The target is a DUF2299 domain-containing protein from Aeropyrum, possibly a single domain of it, and the binder is a nanobody (VHH).

Target sequence: MDEPLDLKNKILAWLADEFNVSVKSLPKNAPLDWAIKAETQAPVKVALVIQKPRGRDVVAVTIGIALSQKHREALSKLGPGAREEFAVSLVRDLIALCPHCRVIAQPNPRDLQTILISRELYSDSLTRQSLIDASVTLVNMFLVTVLKLNQLSQTVRAPRGVDEGYM

Starting nanobody: QVQLVESGGGLVQVGGSLRLSCVVSGSVANILTLGWYRQAPGKRREMVADIYILGQLAYAGSVKGRFTISRDNAKKTSYLQMNNVKPEDTGVYYCRLDFEDEYWGQGTQVTVSS

Predicted complex (target, then binder):
Amino acid sequence: MDEPLDLKNKILAWLADEFNVSVKSLPKNAPLDWAIKAETQAPVKVALVIQKPRGRDVVAVTIGIALSQKHREALSKLGPGAREEFAVSLVRDLIALCPHCRVIAQPNPRDLQTILISRELYSDSLTRQSLIDASVTLVNMFLVTVLKLNQLSQTVRAPRGVDEGYM
Amino acid sequence: QVQLVESGGGLVQVGGSLRLSCVVSGSVANILTLGWYRQAPGKRREMVADIYILGQLAYAGSVKGRFTISRDNAKKTSYLQMNNVKPEDTGVYYCRLDFEDEYWGQGTQVTVSS
């Protein structure tokens, strides 16, 4: 408990320059020693979870990205094969941005609802630089995801006519 | 916005089983926990079971081995399977979602008859 608490306080201090941070309340039997919400400062708010799994010598930086209804509708206009190809292409792009990240299309590529991204860092070699790099990388992966989804919504159209609104 | 709707509550005999469901509506991405709390009359609301963002599970000691939490991401639904229920399991069961904001359902009553 002492080592996880000391690490938590260090991480809070490191993140506070770049993010609005808060510690999440956890029940006693949580599978985590602690969890931190880190939110980007204006103008676009993106929230990350930084967590310390109990009994593991790692810190996990995570983000979940939910597709909007507009994005899901754009995907539904594609055939099943094209939907899967889009999701696989997106996952491939995200892995290229962060080869050390775990990227999961949920519930599956053919029915893309959410992208879950996580990066684990070993606690004993964690630095301010490595934590900030991981955190900013996940924010950038969020932005890439939104940009690709917005392009899809703009290019998947009904029969020729007036351009429709953006996101 | 985000709404949570519980169902499946009711009267159940001691030793019986009941399955609660929680449907999540709205856009939810960054979830630290999605789980179940309960409140007996005159007592504080207590955690029963949680699923954490990376799939980790937590249970209150009083329900471990008897209750199972699960979710179906395609249906945006959390389930609480209650087996071998006891009189002390009586109460209002609330679905809870936490991360950016905390959201609660309206609750569903579970009554265990002896």

The site spans a target loop running from K24 to L32 and a strand surface that includes A47, V49, T62, G64 and L116. All structures and binding effects here are computed, not measured. Numbering runs sequentially along each chain, with no antibody scheme. Substitutions are always in the binder and are judged against the current lead, initially the starting nanobody.

The first mutant is L54I+A58P+Y59R, all in CDR2. L54 rests on target T62 and L116, A58 grazes target N29 and P31, and the Y59 backbone hydrogen-bonds to target N29. Binding is predicted to suffer badly. No reliable pose emerges, though proline may distort the backbone beside that hydrogen bond.

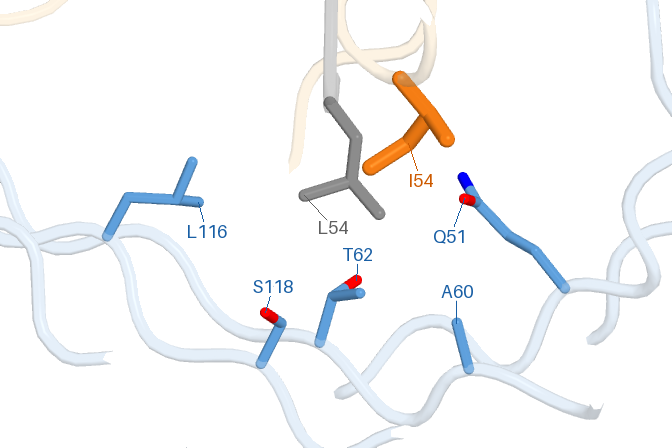
L54I near target T62 and L116, with the old side chain gray, the new one orange and target residues blue. Here and below, any dashes link polar atoms that lie close in one sampled model; only those that persist from model to model count as bonds in the text.

V28A trims a CDR1 residue that only brushes target A66. Predicted affinity holds steady, and the lead stays. Alanine brushes A66 too, and binder N30 gains contact with target I63, so the valine seems dispensable.

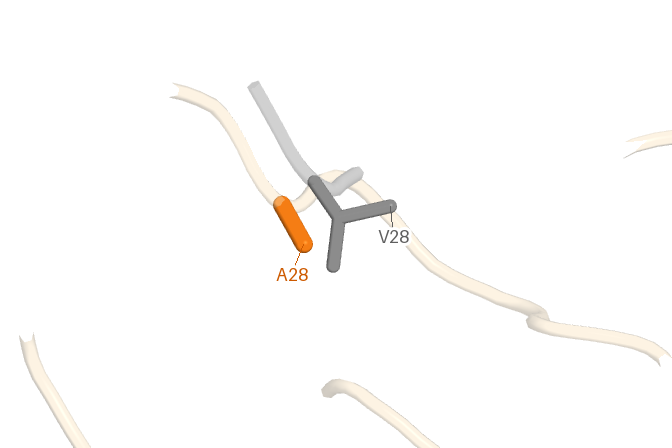
V28A, with no target residue close enough to draw.

In Y52M+L57M+F99I, Y52 starts against target A30, P31 and L32, and L57 just reaches P31. CDR3's F99 lies on target K37, A47, L48 and V49, its backbone bonded to target K24. Computed binding is far weaker. The complex cannot be placed confidently, leaving the cost of each lost ring unknown.

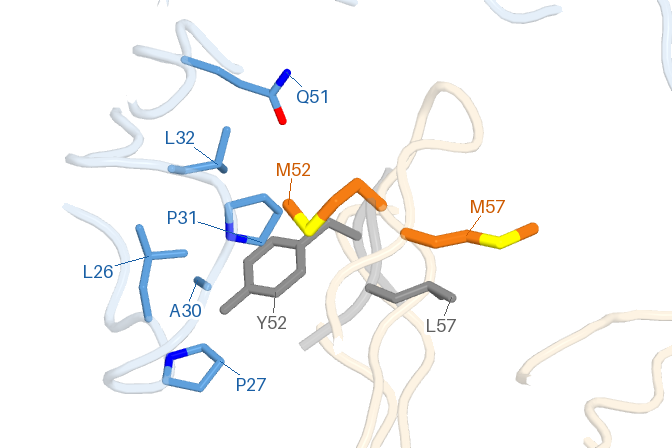
Y52M+L57M near target A30, P31 and L32.

N30R+Y52L+L57I changes the same CDR2 pair along with CDR1's N30, which hydrogen-bonds to the backbone of target A47 and G64. This seems to hurt modelled binding severely. The pose is uncertain, but arginine is plausibly too long to reproduce asparagine's close bonds.

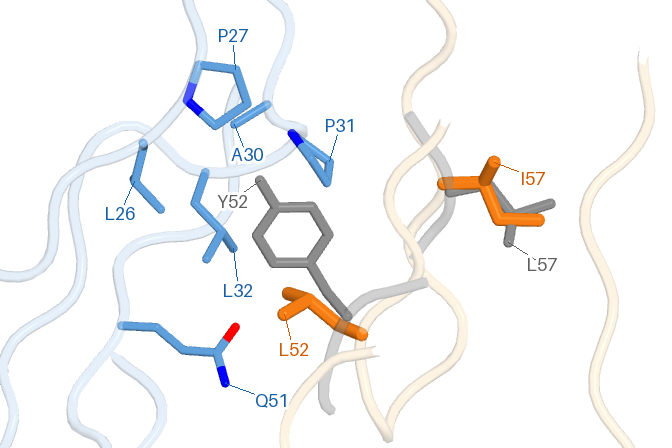
Y52L+L57I on the earlier design's pose, near target P31 and L32.

I53L+A58Y+F99M alters I53, which leans on target L116, the lightly engaged A58, and F99 on the target strands. Predicted affinity falls steeply. With no dependable pose, crowding of the target loop by tyrosine is only one possible cause.

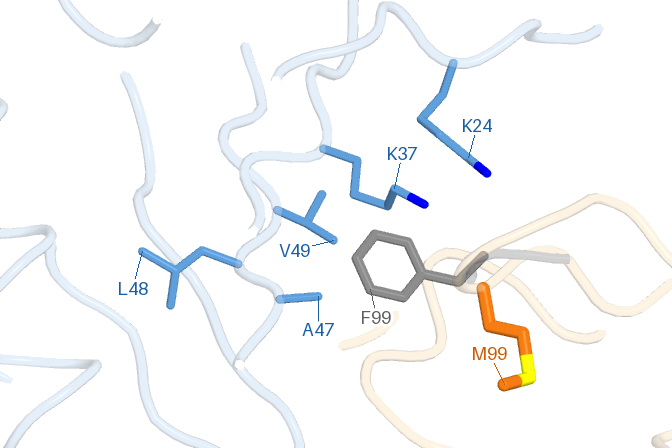
F99M near target K24, K37, A47 and V49.

A58G removes a methyl group that skims target N29 and P31. Computed binding is tighter, and this becomes the current lead. Glycine skims the same residues, while binder L54 now also reaches target S118. Less bulk or a freer backbone may let CDR2 settle.

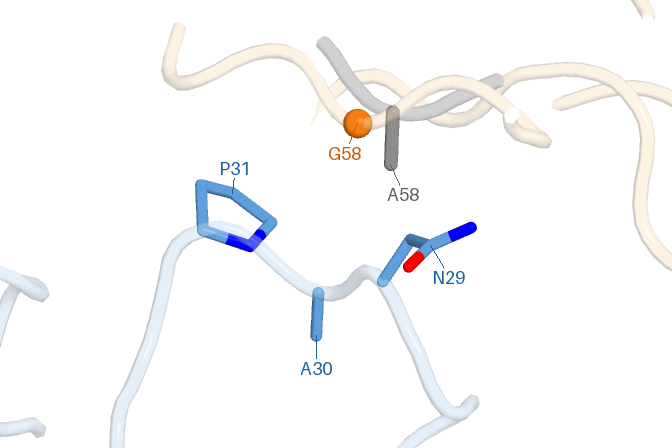
A58G beside target N29, A30 and P31.

F99Q replaces the ring lying on target K37, A47 and V49. The prediction is that it hurts binding. Glutamine makes only faint contact with target K24, and losing both the packing and the backbone hydrogen bond probably explains the drop.

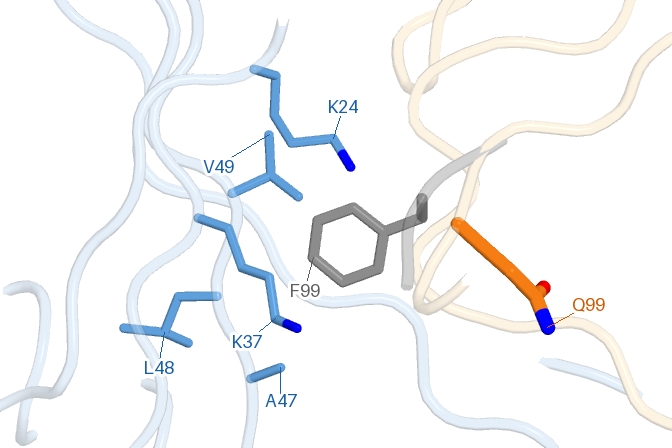
F99Q near target K24, K37, A47 and V49.

V28A+T33S+I53M combines V28, at the edge of target A66, with T33, which has no steady target contact, and I53, on target L116. Predicted affinity rises, and the lead takes all three. M53 spreads across target V49, T62, I63 and L116, while the other two gain nothing. Flexible, nonpolar methionine may fill this surface better, though no mutant isolates it.

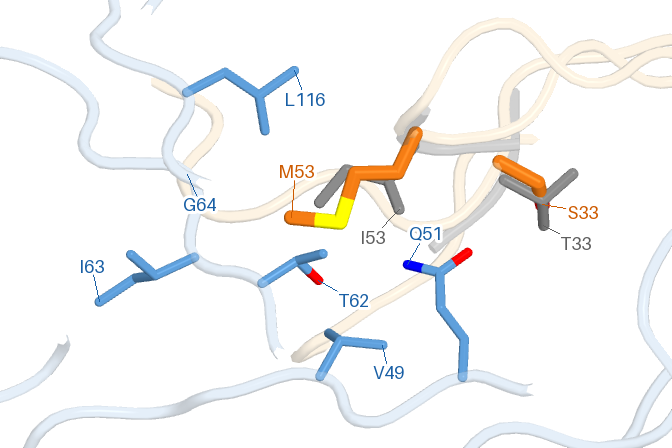
I53M+T33S near target V49, T62, I63 and L116.

M53I+L54F+G58A restores the starting residues at M53, on the strands, and G58, by the loop. It also enlarges L54, which touches target Q51, T62, L116 and S118. Computed binding is much weaker. I53 retains only L116, F54 only S118, and binder Q56 loses its hydrogen bond to Q51. The ring may fit poorly, compounding the reversions.

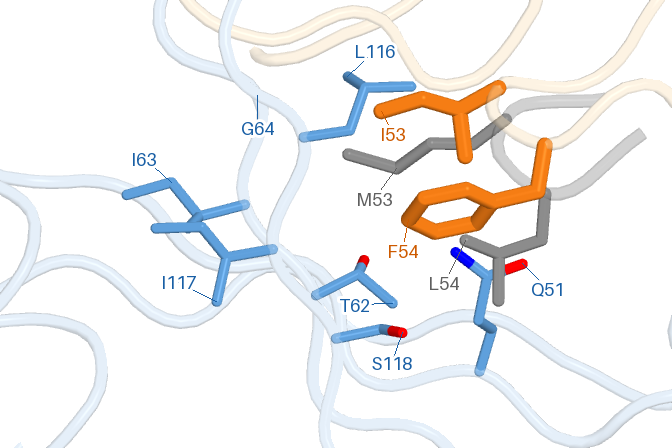
L54F+M53I near target Q51, T62, L116 and S118.

A29F+N30F+F99W puts large rings at A29, near target A66, at N30, bonded to the target backbone, and at F99, on the strands. Modelled binding seems to suffer greatly. F29 has no steady contact, F30 only grazes target M167, and W99 keeps just the backbone bond to target K24. Phenylalanine cannot make asparagine's side-chain hydrogen bonds, and the bulk probably displaces the binder.

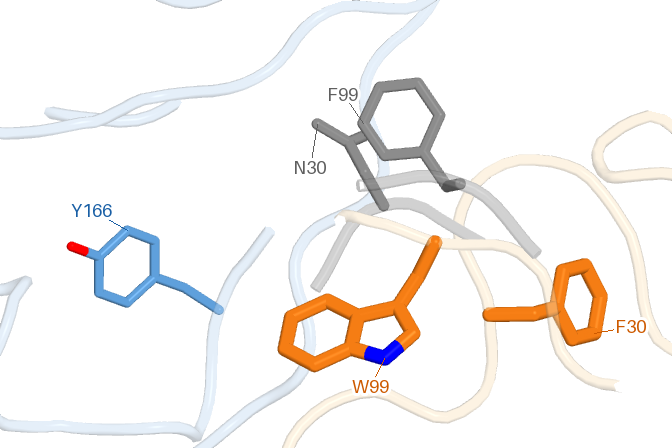
N30F+F99W near target Y166, with the old binder laid onto the new pose.

S27T+L54E+E100D changes S27, lightly touching target A66 and L67, L54 on the strands, and E100, marginally near target K37 and A47. Predicted affinity drops sharply. T27 packs on A66 and hydrogen-bonds to target R72, and D100 meets K37. E54 forms a salt bridge with target R102 and a hydrogen bond with S118, but sits near the like-charged E120. That repulsion and lost packing at binder 53 and 54 probably outweigh the gains.

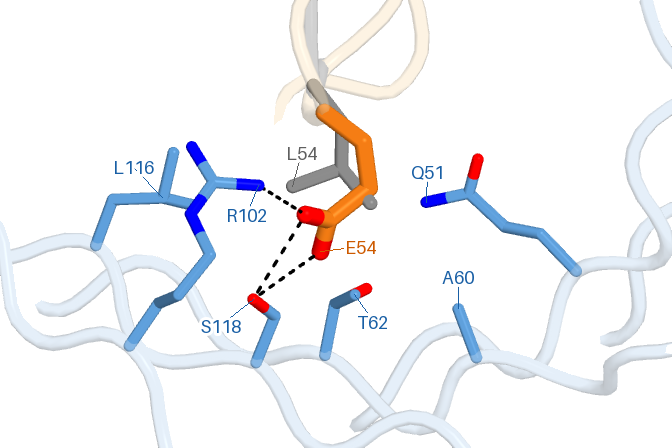
L54E near target T62, R102, L116 and S118.

S27Y+Y52L+Y59T alters S27, beside target A66 and L67, and both CDR2 tyrosines that meet the target loop. Far weaker binding is computed. No trustworthy pose results, but Y52 may offer a flat face to target P31 that leucine cannot.

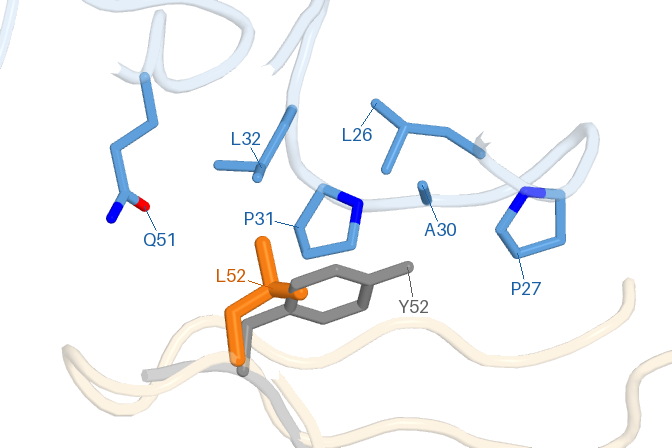
Y52L on the earlier design's pose, near target A30, P31 and L32.

M53L+L54N+Q56E changes the nonpolar pair covering target T62 and L116, plus Q56, which touches target P31 and hydrogen-bonds to Q51. This is predicted to hurt binding badly. The binding mode is unresolved, though polar asparagine is probably a poor substitute for leucine here.

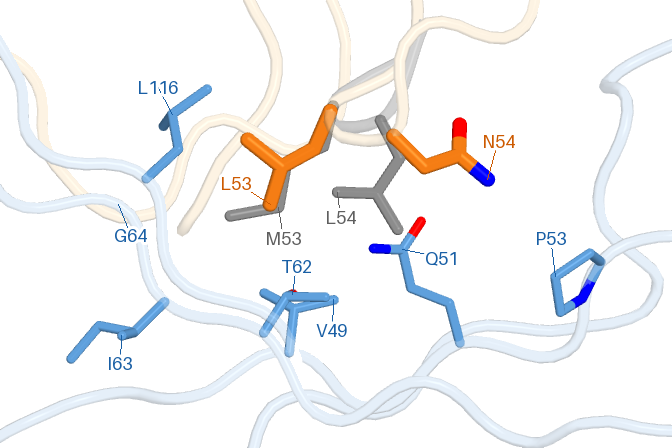
M53L+L54N near target V49, Q51, T62 and L116.

A29P stiffens CDR1 where alanine just reaches target A66. Predicted affinity is about unchanged, so the lead stays. Proline packs on A66, and binder N30 gains a backbone-to-backbone hydrogen bond with target G64. The contacts do not explain the lack of benefit.

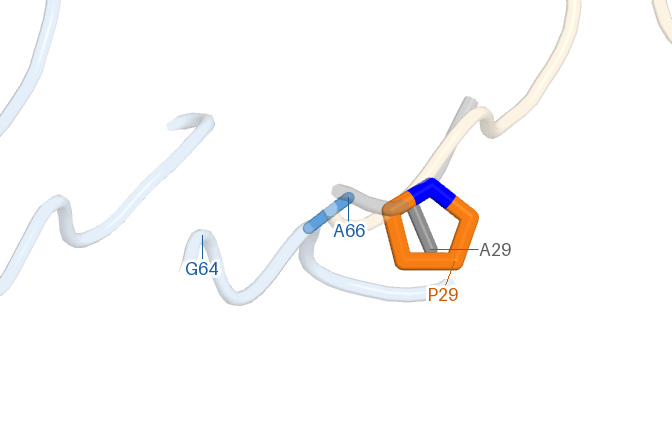
A29P beside target G64 and A66.

S27L+M53P+F99V replaces the peripheral S27 and two residues lying on the target strands, M53 and F99. Computed binding is far weaker. L27 reaches target R72 and Q113, and V99 keeps the backbone bond to target K24, but P53 only brushes target Q51 and L116. Lost packing at 53 and a constrained CDR2 are plausible causes.

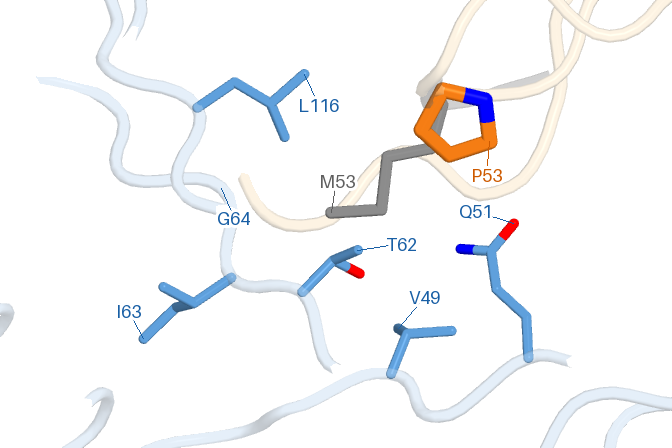
M53P near target V49, Q51, T62 and L116.

L32W+L54Y+F99V changes binder L32, which sits on target K24 and A35, together with L54 and F99 on the strands. Modelled binding seems to suffer heavily. No credible pose is found, perhaps because the new rings overfill spaces that suit leucine.

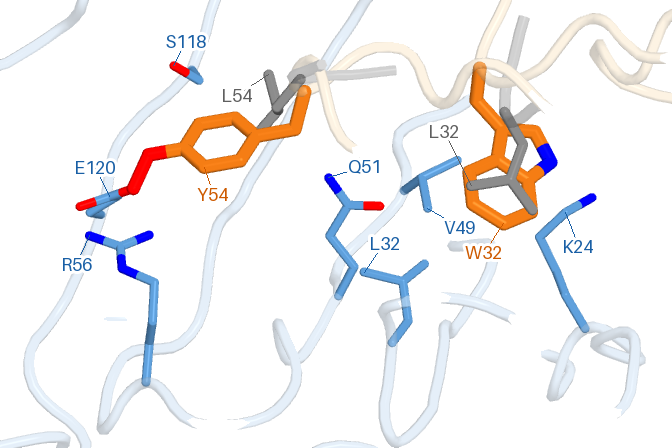
L54Y+L32W near target K24, V49, Q51 and S118.

S27D+Y52H+D98V alters S27 near target A66, Y52 on the target loop, and D98, which forms a salt bridge with target K24. Predicted affinity falls a long way. The pose is undetermined, but valine cannot pair with lysine's charge, and histidine offers a smaller, more polar ring.

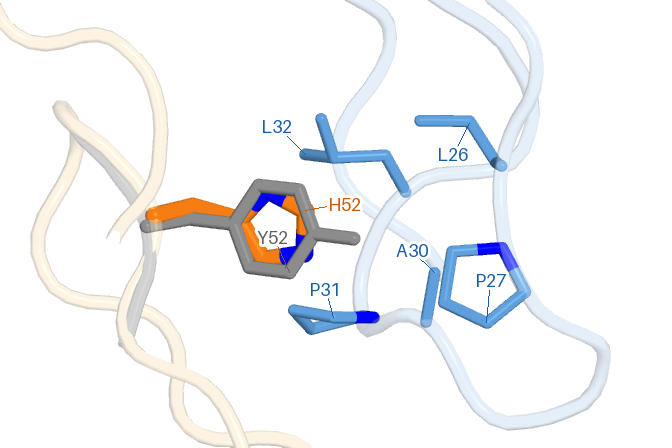
Y52H on the earlier design's pose, near target A30, P31 and L32.

A29P+L34I+F99S changes A29, beside target A66, L34, which has no steady target contact, and F99, on target K37, A47 and V49. Computed binding is tighter, and the lead takes all three. P29 packs on A66, I34 stays off the target, and S99 gives up the ring's packing but keeps the backbone bond to target K24. Binder S27 gains a hydrogen bond to target R72, and N30 adds packing on V49 and a backbone bond with G64. Binder L32, Y52 and M53 each lose some packing. A small residue at 99 may let CDR1 seat more closely, but neither F99S nor L34I is tested alone, and A29P alone is neutral.

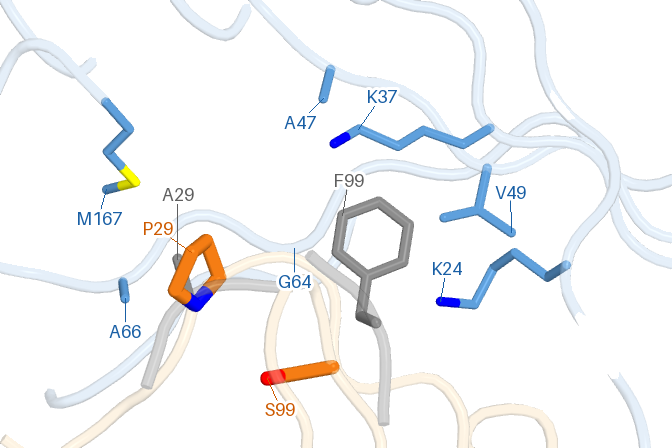
F99S+A29P near target K24, V49, G64 and A66.

That mutant is the best overall. It carries V28A+A29P+T33S+L34I+I53M+A58G+F99S and is predicted to bind far better than the start, with a confidently modelled interface.

Final nanobody: QVQLVESGGGLVQVGGSLRLSCVVSGSAPNILSIGWYRQAPGKRREMVADIYMLGQLGYAGSVKGRFTISRDNAKKTSYLQMNNVKPEDTGVYYCRLDSEDEYWGQGTQVTVSS

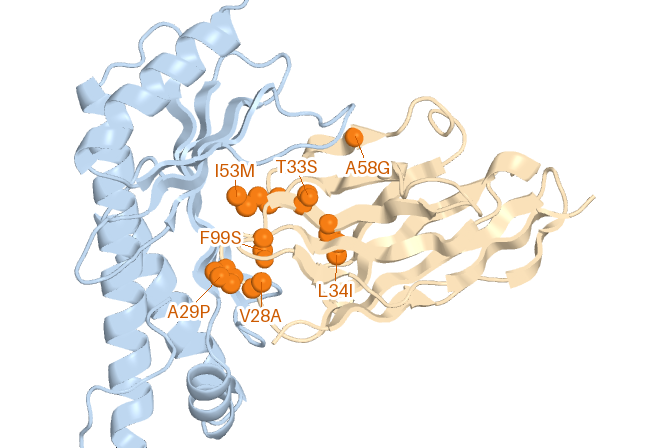
The final complex, with the target pale blue, the binder pale orange and side chains that differ from the start as orange spheres.

For this target, the predictions favor a compact CDR1 that hydrogen-bonds to exposed backbone: binder N30 to target A47 and G64, and binder S27 to target L67 as well as R72. In CDR2 they favor Y52 against target P31 and L32, nonpolar M53 and L54 over target T62, and glycine at 58, next to the Y59 backbone bond to target N29. Target K24 is met by leucine at binder 32, an acid at 98 and the backbone at 99, where serine can serve in the final combination. Binder K76 pairs with target D111.

The predictions disfavor bulky residues at binder 30, rings or polar groups at 54, proline at 53, glutamine at 99 and replacing Y52. Apart from F99Q, these warnings come from combined substitutions, so blame at any one position remains tentative.